How does a binder grip a surface that mixes grease with charge? This site on a DUF2750 domain-containing protein from Capnocytophaga sets acidic side chains among hydrophobic ones, across helices, strands and loops. Covering the oily parts releases water, but covering an acid is costly unless it gets a polar partner in return.

Our binder is a nanobody, numbered sequentially along its chain rather than by an antibody scheme. Every structure here, and the effect of every swap, is computed rather than measured.

Target sequence: MLQNSSTIDARYEHFISKVVQTQIIYTLEDKQGVAICGSNDFELDGEPVPVLLFWSDKVLANACKVEEWASYDVKEVPLNEFMENWCLGMYDDEVVSGIEFDANLFGREESPLQLLEDLIGEIKSTKATISFKQFKSVADMESYLSEIGDTLN

Starting nanobody, our first lead: QVQLQESGGGLVQPGSSLRLSCAASGFTFWVYPMHWVRQAPGKGPEWVSSISGDGDTTNYATSVKGRFSISRDNPSKTLYLQMNSLRPEDSAVYYCARRNYYNSSDSVEALPYRGQGTQVTVSS

In silico complex, binder last:
């Protein structure tokens, strides 16, 4: 079944709400690294932009263990580690996140900085408790993002 | 833009010590394990040492273990290599390095991000 944009956006919103609640994100990993695919939306110099894949639910991640990822394992990533390490690493290396992809690789592609902003917004609105190793607070992280976001747009 | 700049090399006698520094900018320093690599004239690059993003895990090549010490200061975005008991065979250009985030496991590719290097010469 083909996904439309409203379904993809609804699953994205669900991802944001769910991972702030559970504080766990799922990805697929093998010995050599995390599952990666090419962007469905964009190419750069004839190459799709790299996409790393994340899910709010272990069942959704398991459903994508097909073909080249059949031997991958589901890895849990704590939300604080996701925000301060994974998202910033993706930003630094110019890769994007693929959120709630189905087995046909349809889902929301999102920039790591926008993903962080959306997660911060949800943390604030739900008053979730989160502690960081590198930042003093959510506000400290927001200040950092504002500085680097100015260079993007 | 990723920038790495090594300094602290020089010409020294055997048995001397040197401390190398690497100033990092253009990326989120604490996210990345950092590495020292050296290359002597006419030889391939040799991995020397690594340190985890938080600084808690260090590794050393057998040839330098016990003599070299890697460290980092995340607030100042600086990587260090303390080299003690230097030998003529330690003479090389020393580079600090990191790899792409998404290609983080046992890849056979070289560490693609490195600086211009700093020359260490130990004359016998």
């Amino acid at each position: 079944m083909l996904q439309n944009s409203s379904t993809i956006d609804a699953r994205y919103e669900h991802f944001i709400s769910k991972v702030v609640q559970t504080q766990i994100i799922y990805t697929l990993e093998d010995k050599q690294g995390v599952a990666i695919c090419g962007s469905n939306d964009f190419e750069l110099d004839g190459e799709p932009v790299p996409v790393l894949l994340f899910w709010s639910d272990k069942v959704l991640a398991n459903a994508c263990k097909v073909e080249e990822w059949a031997s991958y394992d589901v890895k849990e990533v704590p939300l604080n580690e996701f925000m301060e390490n994974w998202c910033l690493g993706m930003y630094d290396d110019e890769v994007v996140s693929g959120i709630e992809f189905d087995a046909n690789l349809f889902g929301r592609e999102e920039s790591p900085l926008q993903l962080l902003e959306d997660l911060i917004g949800e943390i604030k609105s739900t008053k979730a408790t989160i502690s960081f190793k590198q930042f003093k607070s959510v506000a400290d992280m927001e200040s950092y993002l504002s500085e680097i976001g100015d260079t993007l747009n | 833009q990723v920038q790495l700049q090594e300094s602290g090399g020089g010409l020294v006698q055997p048995g001397s010590s040197l401390r190398l520094s690497c100033a990092a900018s253009g990326f989120t320093f604490w996210v990345y394990p950092m590495h020292w690599v050296r290359q002597a004239p006419g030889k391939g690059p040799e991995w020397v040492s690594s340190i985890s993003g938080d600084g808690d895990t260090t590794n050393y090549a057998t040839s330098v273990k016990g003599r070299f010490s890697i460290s980092r200061d995340n607030p100042s975005k600086t990587l260090y290599l303390q080299m003690n008991s230097l030998r003529p065979e330690d003479s090389a250009v020393y580079y600090c390095a990191r790899r792409n985030y998404y290609n983080s496991s046992d890849s056979v590719e070289a560490l693609p991000y490195r600086g211009q290097g700093t020359q260490v010469t130990v004359s016998s």

## V31L

Q: The binder's V31, in CDR1, rests against target N85. What would you expect V31L to do to binding strength?

A: Probably nothing, by the prediction. Leucine keeps N85 and also reaches target L88, but the extra contact brings no clear benefit. The current lead keeps valine.

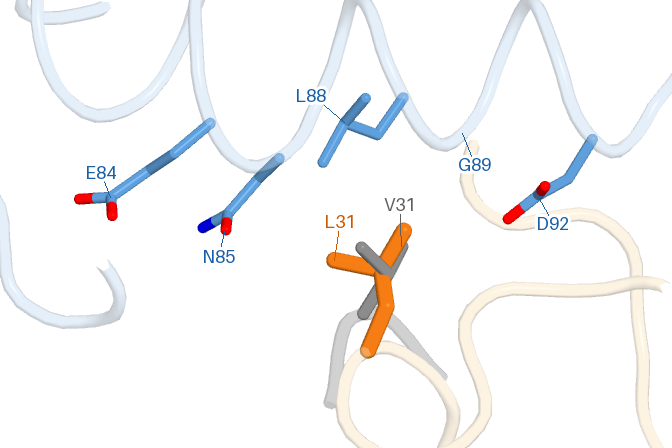
V31L, with the old side chain in gray, the new one in orange, and target residues including N85 and L88 in blue. The close-ups each come from a single predicted structure, whose polar contacts are dashed; a bond that most other predictions lack is treated as absent in the text.

## R99K

Q: The binder's R99, in CDR3, has no consistent contact with the target. Would R99K destabilise the complex?

A: Yes, the complex is predicted to be less stable, and the mutant has no reliable pose. Target contacts don't explain this, though arginine may help shape the loop.

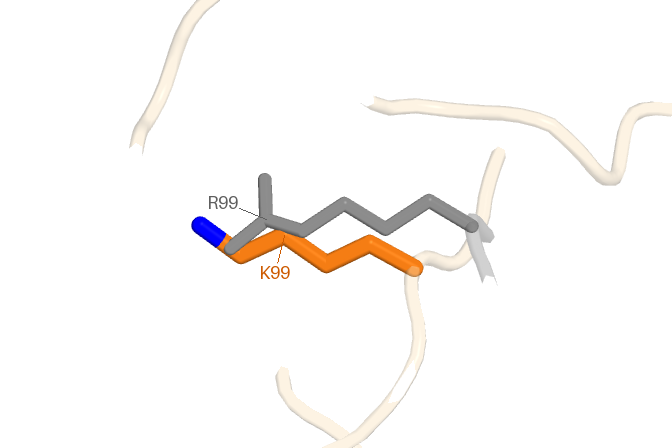
R99K, with no target residue near enough to draw.

## T28K

Q: In CDR1, T28 touches target L88 and hydrogen-bonds to target D92 and Y144, with its backbone also bonding to D92. Does T28K strengthen binding?

A: No, predicted binding gets weaker, and the mutant's placement is uncertain. A positive charge near D92 sounds attractive, but lysine is probably too long to reproduce threonine's close hydrogen bonds.

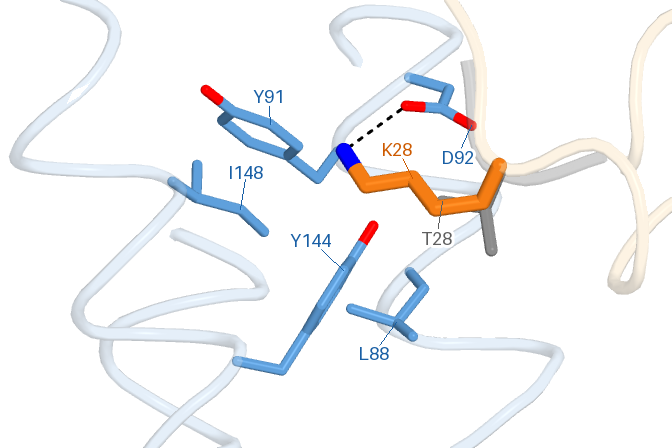
T28K beside target L88, D92 and Y144.

## Y101G

Q: In CDR3, Y101 lies against target W86 and G89, while its backbone hydrogen-bonds to target D93. Is Y101G enhancing, neutral or detrimental for affinity?

A: Strongly detrimental in the prediction, with no dependable pose. Losing the ring probably leaves a gap against the helix, and glycine may also loosen the loop.

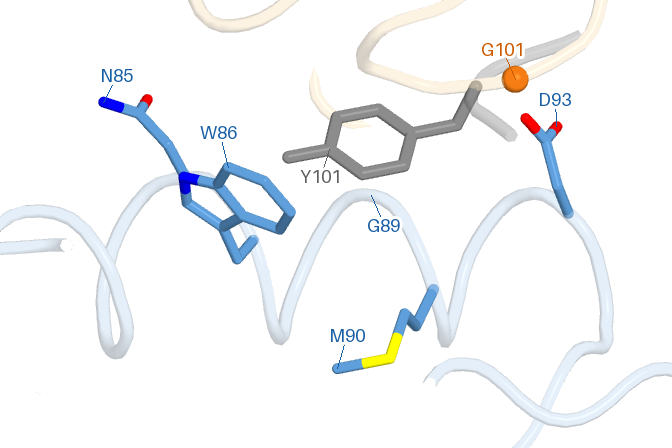
Y101G laid onto the earlier design's pose, near target W86, G89 and D93.

## Y32S

Q: CDR1's Y32 leans on target D92 and D93, and hydrogen-bonds to D93 and the backbone of target G89. How would you characterise the effect of Y32S?

A: Unfavourable: modelled binding suffers, and no convincing arrangement emerges. Serine keeps a hydroxyl but probably cannot carry it far enough to reach the same partners.

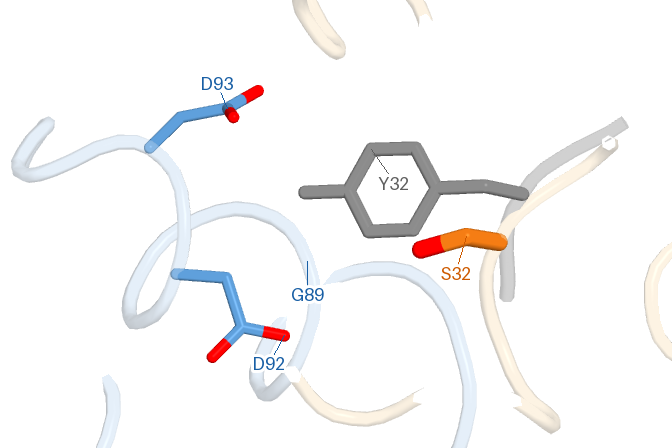
Y32S beside target G89, D92 and D93.

## S105D

Q: CDR3's S105 only grazes target Q32. What is the predicted consequence of S105D for binding?

A: Decline. The mutant cannot be placed with confidence, so the cause is unclear. An added negative charge may be unwelcome on this acidic target.

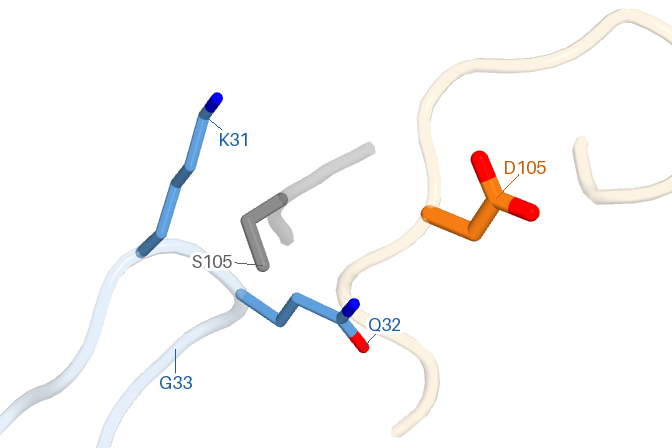
S105D laid onto the earlier design's pose, near target K31, Q32 and G33.

## V31H

Q: Back in CDR1, V31 sits against target N85. What should V31H do to binding strength?

A: Weaken it, the prediction says, leaving the pose unresolved. Histidine's polar, rigid ring may fit poorly where valine and leucine both sit comfortably.

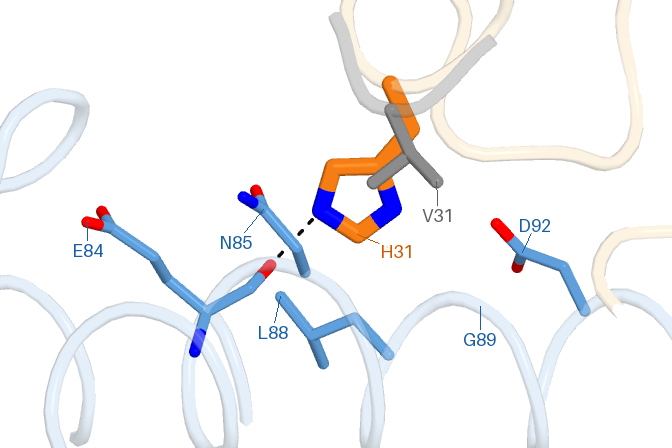
V31H near target E84, N85 and L88.

## N100R

Q: CDR3's N100 makes only glancing contact with target D93. Would you expect N100R to destabilise the complex?

A: Yes, computed stability falls, and there is no trustworthy pose to inspect. Arginine could in principle pair with D93, but its bulk may crowd an acid that the binder's Y32, R98 and Y101 already engage.

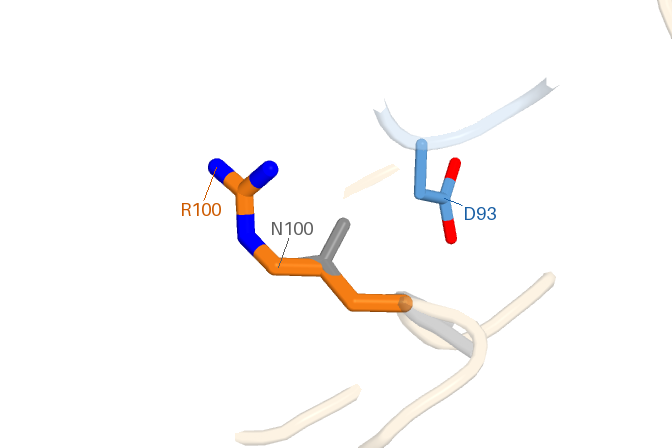
N100R beside target D93.

## Y102D

Q: CDR3's Y102 covers target I36, L52 and V95. Does Y102D strengthen binding?

A: No, binding is predicted to weaken, and the mutant finds no clear seat. That patch is hydrophobic, so a small, charged aspartate would likely cover little of it and pay to shed its water.

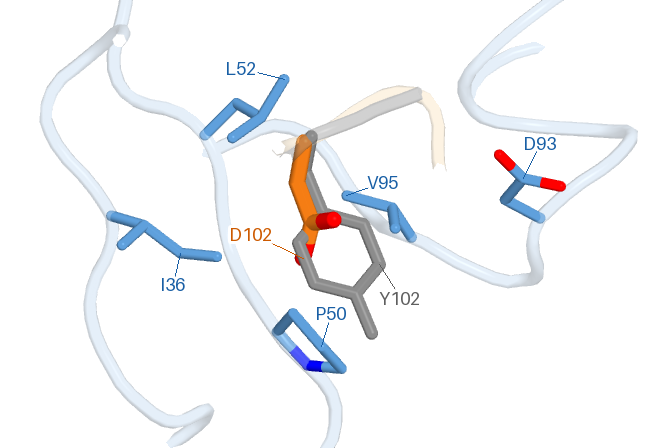
Y102D facing target I36, L52 and V95.

## R98N

Q: CDR3's R98 forms a salt bridge with target D93. How would you classify R98N: enhancing, neutral or detrimental?

A: Detrimental to predicted affinity, with the binding geometry left in doubt. Asparagine is short and neutral, so losing the charge pair is the likely cause.

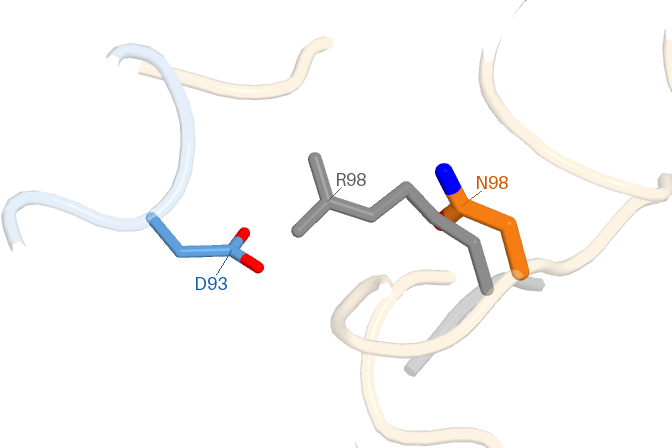
R98N beside target D93.

## S105T

Q: The binder's S105 just brushes target Q32. What is the effect of S105T on binding?

A: Neutral: predicted binding is essentially unaltered. Threonine brushes Q32 just as lightly, suggesting that this fringe position accepts a small, neutral side chain more readily than aspartate. The starting design remains the current lead.

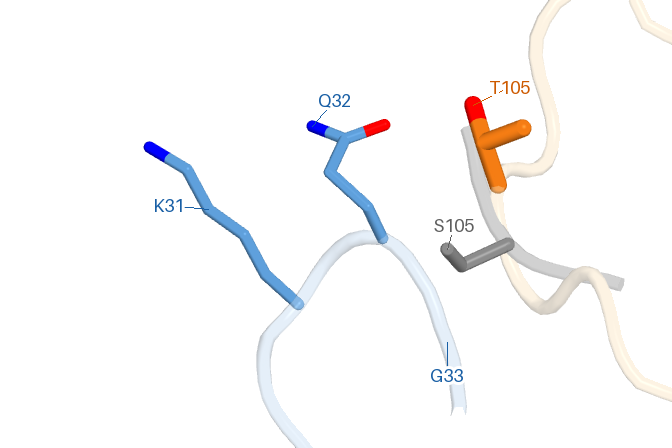
S105T near target K31, Q32 and G33.

## S104Y

Q: CDR3's S104 also makes only faint contact with target Q32. What verdict describes the predicted consequence of S104Y?

A: Improvement, and a large one. Tyrosine spreads across target E29, K31, Q32, G33 and V34, hydrogen-bonds to E29, and pairs its backbone with that of Q32. The ring probably turns a loosely covered target loop into real interface. This mutant becomes the current lead.

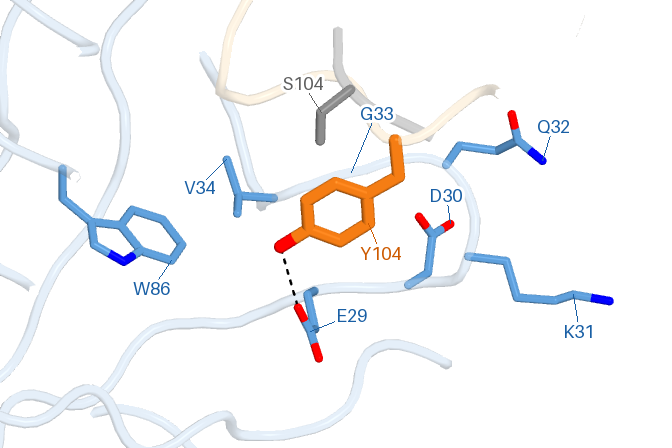
S104Y alongside the target stretch from E29 to V34.

## V31A

Q: In the current lead, the binder's V31 still meets target N85. What would you expect V31A to do to binding strength?

A: Weaken it greatly, according to the prediction. Alanine still touches N85, and binder Y32 gains packing against target G89, but binder T28 loses its hydrogen bond to target Y144. Aliphatic bulk, as in valine or leucine, may help hold CDR1 in position.

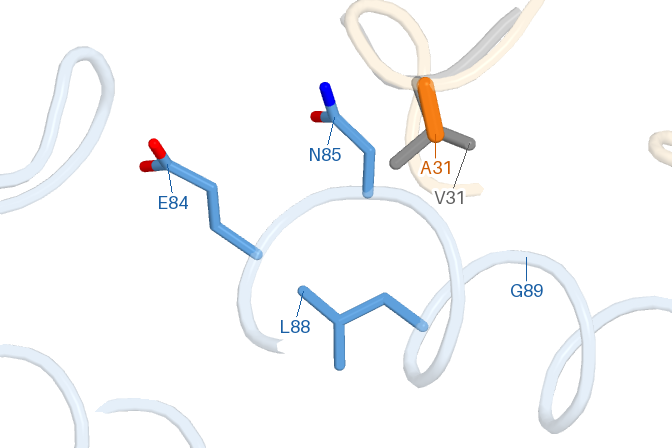
V31A near target N85, L88 and G89.

## Y104G

Q: The binder's Y104 lies along target E29 and K31 through V34, hydrogen-bonding to E29 and the Q32 backbone. Would Y104G destabilise the complex?

A: Yes, the predicted loss is large. Glycine retains only the backbone bond to Q32, while binder Y102 loses its backbone bond to target V34 and its contact with target D93. Since serine also trails tyrosine here, the side chain appears to supply the benefit, perhaps partly by steadying its neighbours.

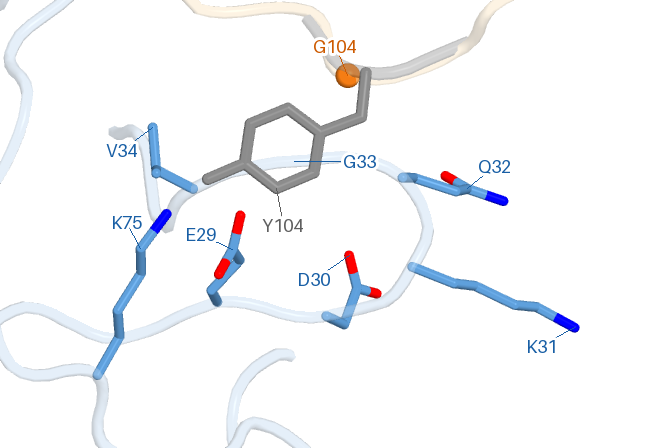
Y104G near target E29, Q32 and V34.

## Y102I

Q: The binder's Y102 now contacts target V34, I36, L52, D93 and V95, with a backbone hydrogen bond to V34. Does Y102I strengthen binding?

A: No, modelled binding gets far weaker. Isoleucine holds only I36 and L52, and binder F27, N100 and Y104 lose packing against target D92, D93 and E29, respectively. Taken with the aspartate mutant, this suggests that the patch needs a broad ring and that greasiness alone falls short.

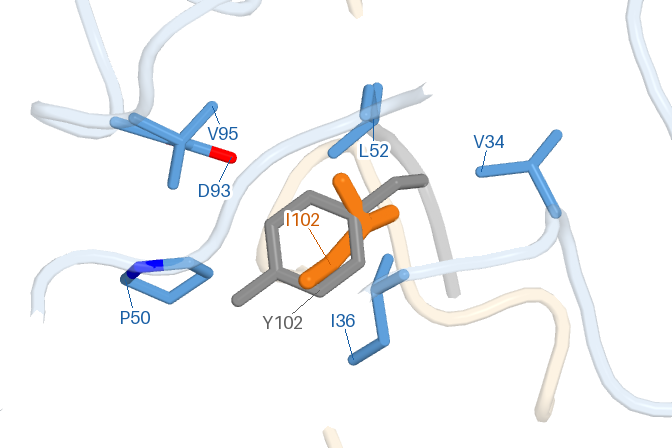
Y102I facing target V34, I36, L52 and V95.

## Y101F

Q: In the current lead, binder Y101 touches target N85, W86 and G89, hydrogen-bonds to W86, and bonds through its backbone to target D93. Is Y101F enhancing, neutral or detrimental?

A: Enhancing for predicted affinity. Phenylalanine gives up the N85 contact and the W86 hydrogen bond, keeps the rest, and adds target L52 and M90. Binder W30 also gains a hydrogen bond to N85. Given glycine's poor showing, the ring seems to be what matters, and it may settle better among hydrophobic neighbours without its hydroxyl. The swap is kept.

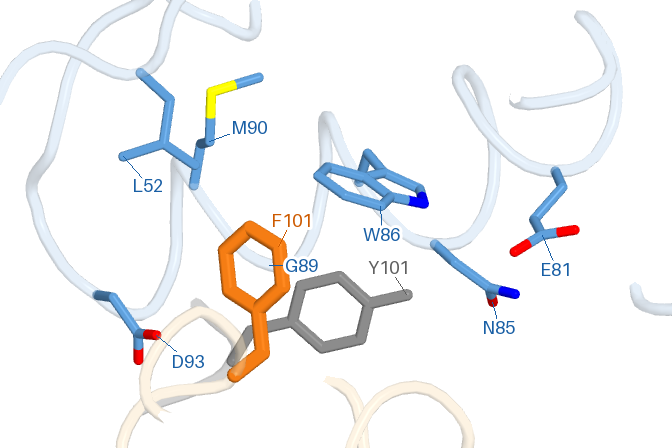
Y101F among target L52, W86, G89 and M90.

## What this target wants

The best design is S104Y+Y101F, which is predicted to bind far better than the start and has a confidently modelled interface.

Final sequence: QVQLQESGGGLVQPGSSLRLSCAASGFTFWVYPMHWVRQAPGKGPEWVSSISGDGDTTNYATSVKGRFSISRDNPSKTLYLQMNSLRPEDSAVYYCARRNFYNYSDSVEALPYRGQGTQVTVSS

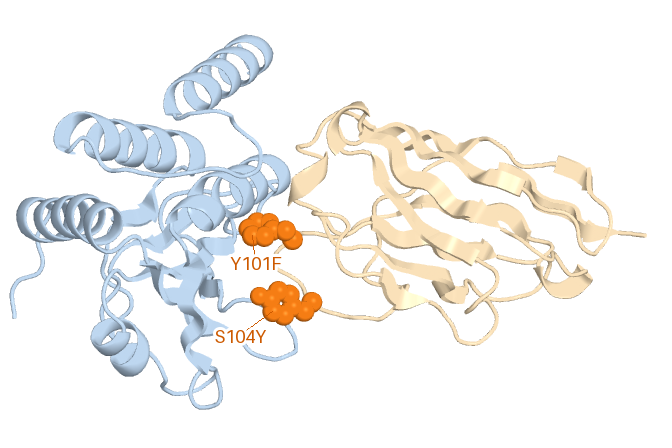
The whole final complex, with the target in pale blue, the binder in pale orange, and the side chains changed by S104Y+Y101F as orange spheres.

The predictions favour aromatic rings in the binder's CDR3: phenylalanine at 101 against target W86 and M90, tyrosine at 102 over target I36, L52 and V95, and tyrosine at 104 along the target's E29 to V34 stretch.

They also favour well-placed partners for the target's D92 and D93, namely binder threonine at 28, tyrosine at 32 and arginine at 98. Binder position 31 suits valine or leucine, 105 suits serine or threonine, and 99 does better with arginine than lysine despite lacking a steady target contact.

The swaps to avoid, on these predictions, are those that remove the rings, put alanine or histidine at 31, or place aspartate at 102 or 105. Lysine at 28 and arginine at 100 also fare poorly, so a nearby target acid is not reason enough to add a positive charge.